Editing a nanobody against an SMI1/KNR4 family protein

The target is an SMI1/KNR4 family protein from Novipirellula artificiosorum: MVRFHDWMLNSRFPLIPVVRWPNMASVTHVNSLDLPALLVALIGSNRWCPPDDRSVFDTFVDEHSGVTFYSTSQMEKETSWWLSLAVDGSCFRGNADSAHSPGDMEPSKTVLIGDVGIGFDAPFALDYRTSTVNPRIIHYRWHEDNKHSRWVEIAPNLSFFLNALNL

The starting nanobody, numbered sequentially, is: EVQLVESGGGLVQPGGSLRLSCAASGGTLSNYLMGWFRQAPGKEREFVAAISLSRGFTAYADSVKGRFTISADNSKNTAYLQMNSLKPEDTAVYYCAKKRGGEGPDWGQGTLVTVSS

Every structure and outcome here is computed rather than measured, so each statement about binding is a prediction.

What happens with N31R, A59L and G102E, when binder Asn31 rests on target Ile118, Ala59 meets target Phe92 and Trp142, and Gly102 grazes target Gln74 and Glu78? The mutant scores below the parent sequence and has no reliable pose. Leucine may crowd the aromatic rings, but no edit can be singled out.

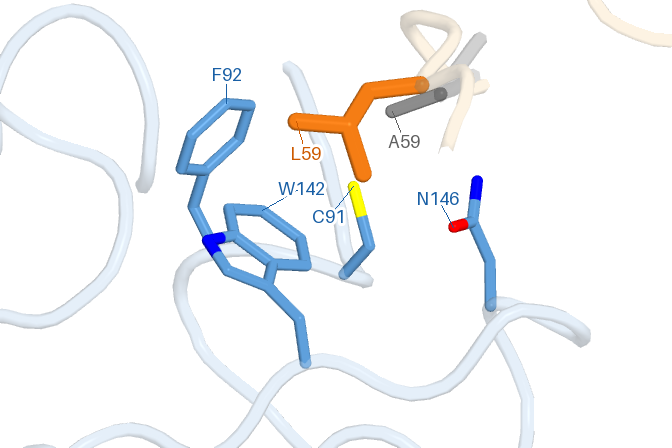
A59L near target Phe92 and Trp142, with the old side chain gray, the new one orange and target residues blue. In every panel, a dashed line is a polar contact in that particular model; the description keeps to bonds found in a majority of the models.

How do R55Y and K99A fare, given that binder Arg55 forms salt bridges with target Glu63 and Asp121, while Lys99 pairs with target Glu78 and touches target Trp81? They make a poorer predicted binder with uncertain placement. Losing positive charges that face acidic residues is the likely cost.

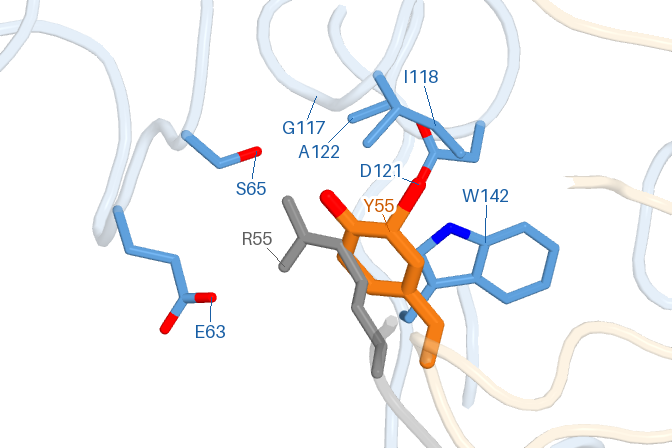
R55Y beside target Glu63 and Asp121.

What if those salt-bridging positions, plus the alanine against target Phe92 and Trp142, receive R55K, K99Y and A59V? This mutant scores below the parent sequence, and its contacts cannot be assigned. Lysine may lack arginine's reach, and tyrosine cannot replace a positive charge.

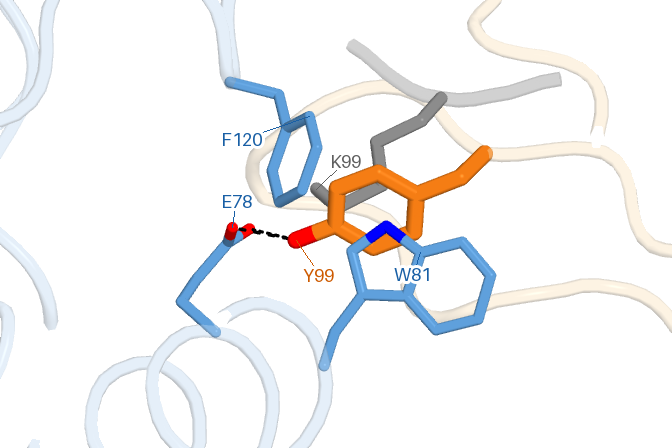
K99Y with target Glu78, Trp81 and Phe120.

Binder Gly102 skims target Gln74 and Glu78, and binder Pro105 lies against target Trp81, so what do G102H and P105A do? The result is a poorer predicted binder without a dependable pose. Proline stiffens loops and stacks well on aromatic rings, so its loss may matter, though histidine could also contribute.

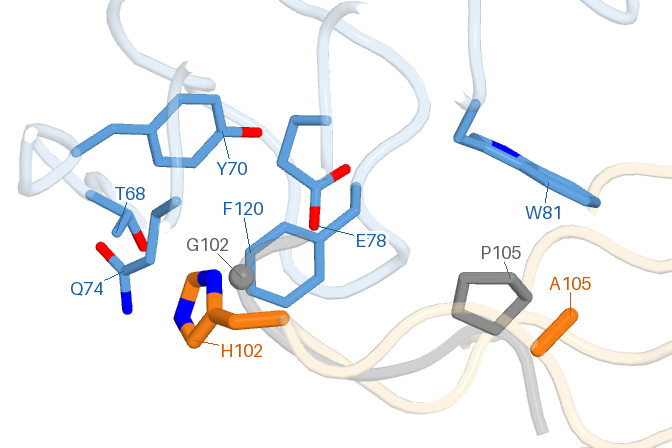
G102H and P105A near target Gln74, Glu78 and Trp81.

What comes of L33I and E103H, where binder Leu33 has no consistent contact and Glu103 only brushes target Glu78? The mutant scores below the parent sequence, which is still the starting design. It cannot be placed reliably, and the old contacts do not explain why.

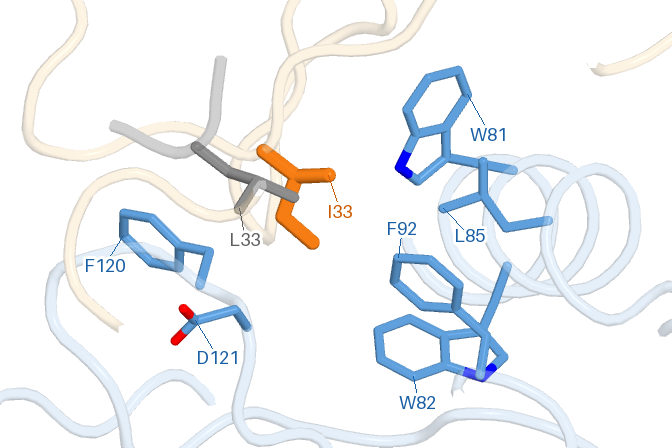
L33I near target Trp81, Leu85 and Phe120.

How do G56S and G102I compare, replacing a glycine with no lasting contact and the one grazing target Gln74 and Glu78? This mutant is a better predicted binder and becomes the parent sequence. Binder Ile102 nestles against target Tyr70, Gln74 and Glu78, while Ser56 finds no steady partner. The pose shifts, bringing binder Ser52 and Phe57 onto target Phe120 and taking binder Asn31 off target Ile118. Isoleucine's added nonpolar surface plausibly helps, though its effect is not isolated.

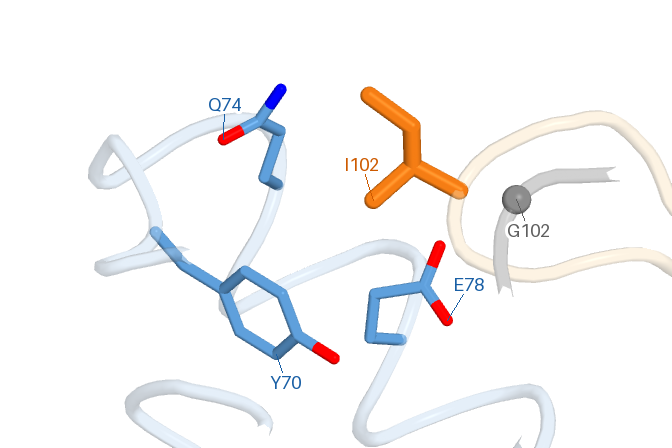
G102I with target Tyr70, Gln74 and Glu78.

What follows from L29I, L33F and G104D, now that binder Leu33 touches target Phe92 and Phe120, while binder Leu29 and Gly104 lack stable contacts? The mutant scores far above the parent sequence, and all three edits carry forward. In another shifted pose, binder Phe33 meets target Trp81, Leu85 and Phe120, binder Asp104 forms a salt bridge with target Lys77, and Ile29 remains unengaged. Either the charge pair or the new packing could account for the gain.

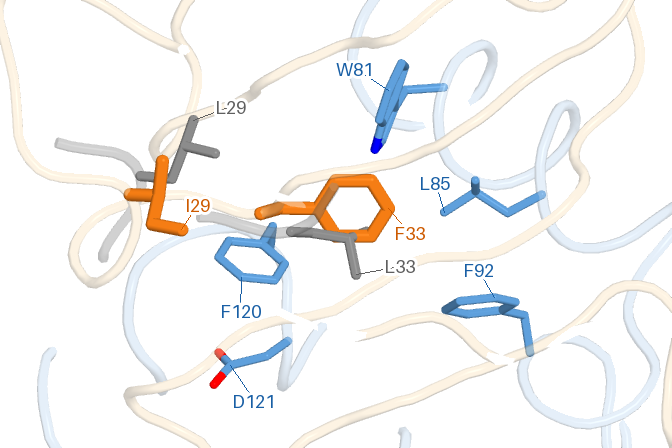
L33F and L29I, shown with target Trp81, Leu85 and Phe120.

With binder Phe33 in that hydrophobic patch and Ser56 now against target Glu144, what do F33L and S56T bring? They yield a poorer predicted binder and are set aside. Binder Leu33 only brushes target Ile118 and Phe120, and Thr56 hardly reaches target Glu144. Looser packing at either position might be responsible.

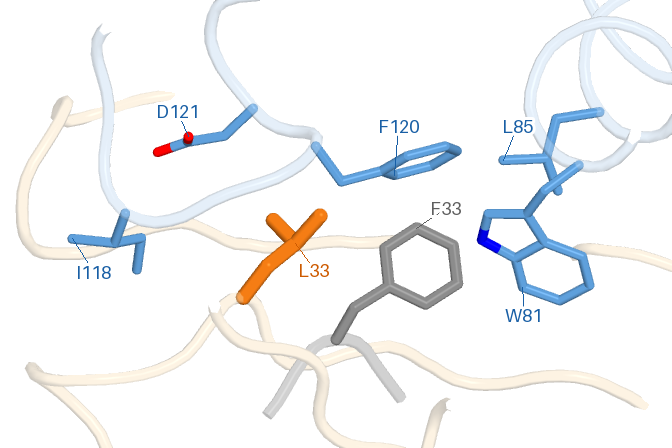
F33L near target Trp81, Leu85, Ile118 and Phe120.

What about F33L alone, removing the same ring from target Trp81, Leu85 and Phe120? It scores above the parent sequence and is kept. Leucine again makes only light contact, but binder Arg55 gains hydrogen bonds to the backbone of target Glu63 and Val116 and touches target Ala122. The smaller residue may let the binder settle differently. By inference, S56T is the liability in the preceding pair, and the earlier large gain comes from G104D, L29I or both.

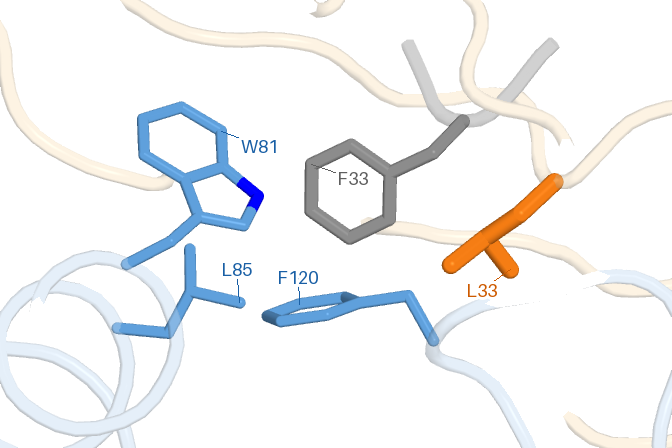
F33L with target Trp81, Leu85 and Phe120.

How does the design respond to R55L and P105A, which replace the arginine bridging target Glu63 and Asp121 and the proline on target Trp81? It becomes a far poorer predicted binder. Binder Leu55 merely rests against target Asp121, and Ala105 has no steady contact. Lost charge pairing and lost ring packing could both contribute.

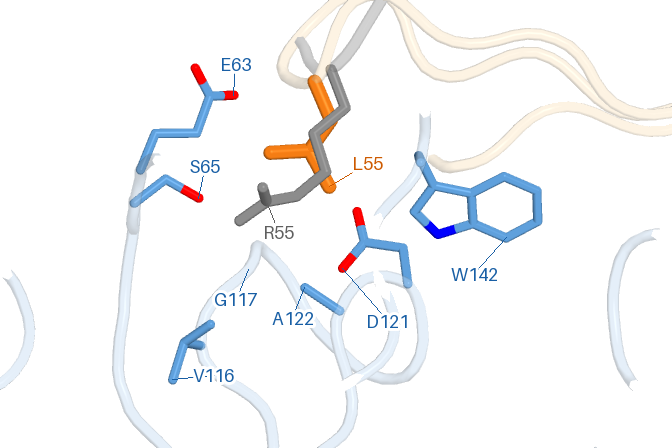
R55L among target Glu63, Val116 and Asp121.

Where does R55I alone fall, changing the residue bonded to target Glu63, Val116 and Asp121? It scores far below the parent sequence. Binder Ile55 touches target Asp121 and Trp142 but supplies none of arginine's salt bridges or hydrogen bonds. This single edit suggests that hydrophobic contact cannot substitute for the polar network in this acidic patch.

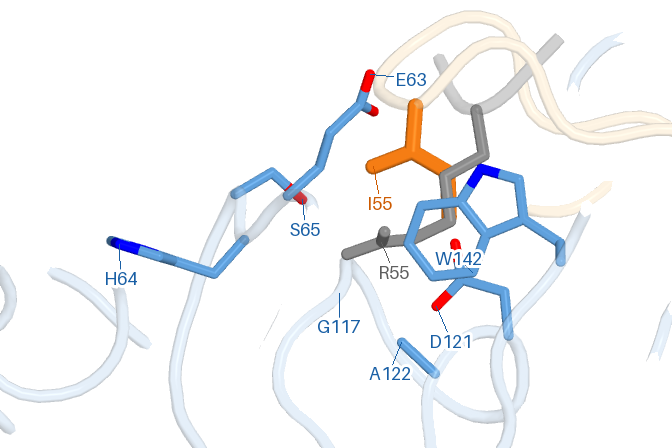
R55I beside target Glu63, Asp121 and Trp142.

Binder Arg100 grazes target Ile118 and binder Asp104 pairs with target Lys77, so what is the effect of R100L and D104Y? A far poorer predicted binder results. Leu100 skims target Phe120, Tyr104 lies against target Met8 and Lys77, and binder Trp107 leaves target Trp81. Giving up the salt bridge is a plausible cause, although R100L may share the blame.

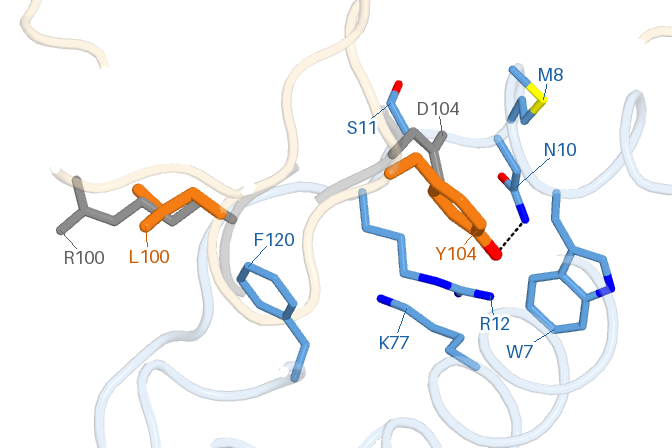
D104Y and R100L near target Met8, Lys77 and Phe120, with the old binder laid onto the new pose.

Does S52A matter, when binder Ser52 makes only glancing contact with target Asp121? The mutant scores below the parent sequence. Ala52 lightly touches target Ile118 and Asp121, while hydrogen bonds disappear between binder Phe47 and target Asp88, and between binder Arg55 and the target's Glu63 backbone. The serine hydroxyl may help position the loop indirectly.

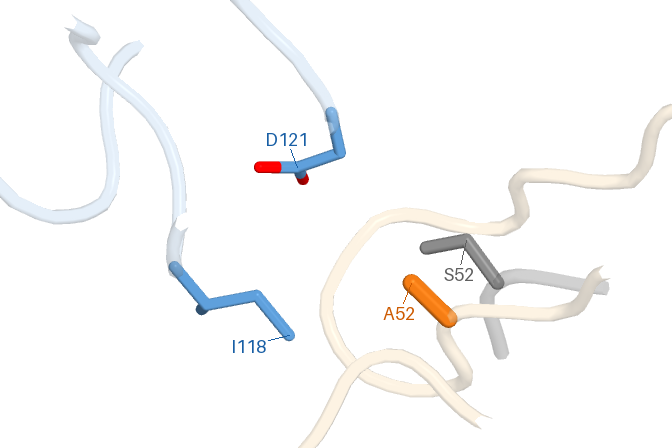
S52A with target Ile118 and Asp121.

What do R100E, G101P and I102G do, where binder Arg100 brushes target Ile118, Gly101 shares a backbone hydrogen bond with it, and Ile102 meets target Tyr70 and Gln74? Together they score far below the parent sequence. Glu100 sits loosely by target Glu78, Pro101 presses into a patch including target Tyr70, Ile118 and Phe120, and the Gly102 backbone bonds to target Gln74 and Glu78. These contacts may not offset charge repulsion, the missing isoleucine and proline's inability to donate a backbone hydrogen bond.

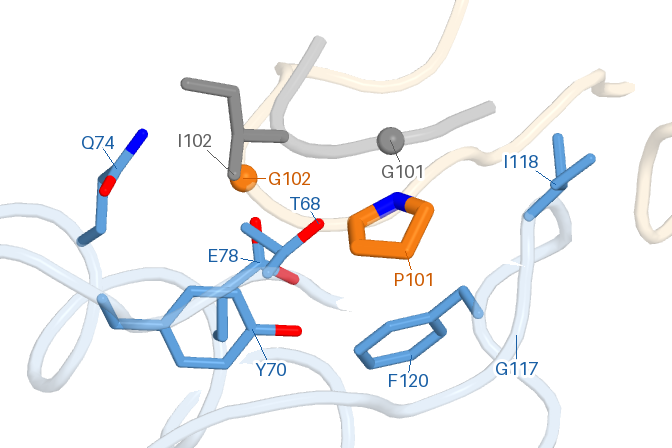
G101P and I102G near target Tyr70, Gln74 and Ile118.

How do R55Y, F57R and G101D fare, altering the arginine paired with target Glu63 and Asp121, the ring against target Asp121 and Trp142, and the glycine bonded to target Ile118? The mutant is a far poorer predicted binder, with no trustworthy pose. It probably disturbs charge pairing, aromatic packing and loop shape at once.

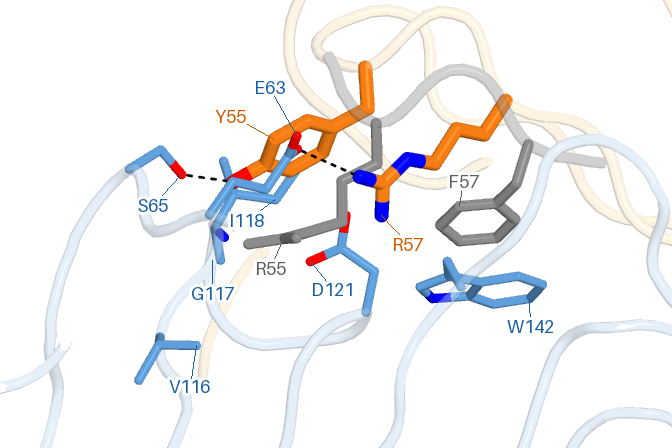
R55Y and F57R with target Glu63, Asp121 and Trp142.

What if R55I joins G101P and I102G, at the positions holding target Glu63 and Asp121, Ile118, and Tyr70 and Gln74, respectively? The combination scores far below the parent sequence, and its placement is unresolved. The loop edits appear unable to compensate for the missing arginine.

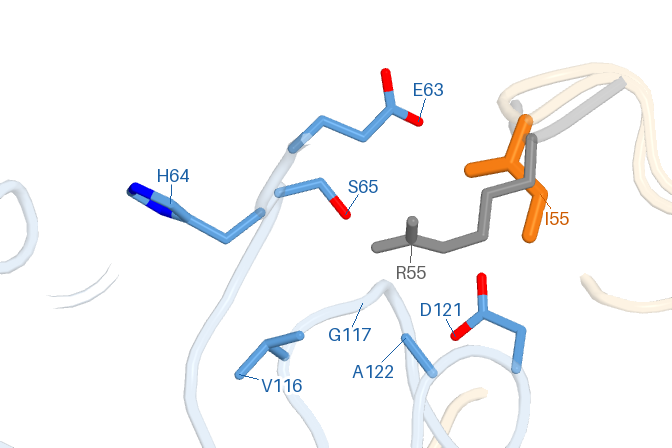
R55I near target Glu63 and Asp121, with the mutant laid onto the earlier design's pose.

The best design overall comes from the lone F33L edit, which restores the original leucine. It carries L29I, G56S, G102I and G104D, scores far above the start and has a confidently predicted interface: EVQLVESGGGLVQPGGSLRLSCAASGGTISNYLMGWFRQAPGKEREFVAAISLSRSFTAYADSVKGRFTISADNSKNTAYLQMNSLKPEDTAVYYCAKKRGIEDPDWGQGTLVTVSS

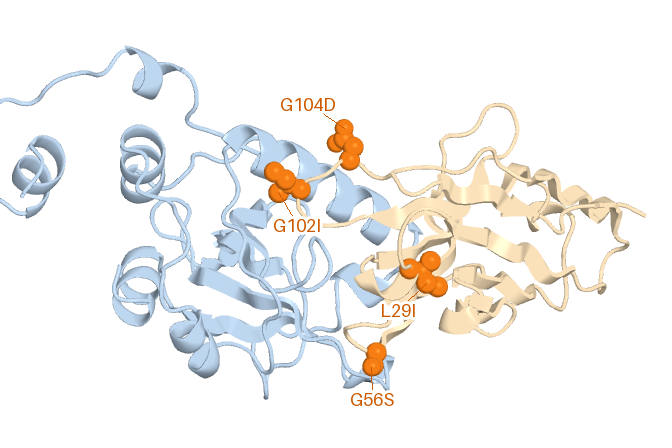
The final complex, with the target pale blue, the binder pale orange and side chains that differ from the start as orange spheres.

The predictions favor a binder that matches this target's charges. The clearest case is arginine at position 55, facing target Glu63 and Asp121. Lysine at 99 against target Glu78 and aspartate at 104 against target Lys77 fit the pattern, though both are tested only alongside other edits.

They also favor nonpolar packing: binder Phe37, Pro105 and Trp107 on target Trp81, binder Phe47 on target Leu85 and Phe92, binder Phe57 and Ala59 on target Trp142, and binder Ile102 on target Tyr70. Modest side chains suit nearby binder positions, with leucine at 33, serine at 52 and 56, and probably glycine at 101 for its backbone bond to target Ile118. The predictions argue against trading salt bridges for hydrophobic contact, or assuming that a bulkier residue is preferable simply because it touches more of the target.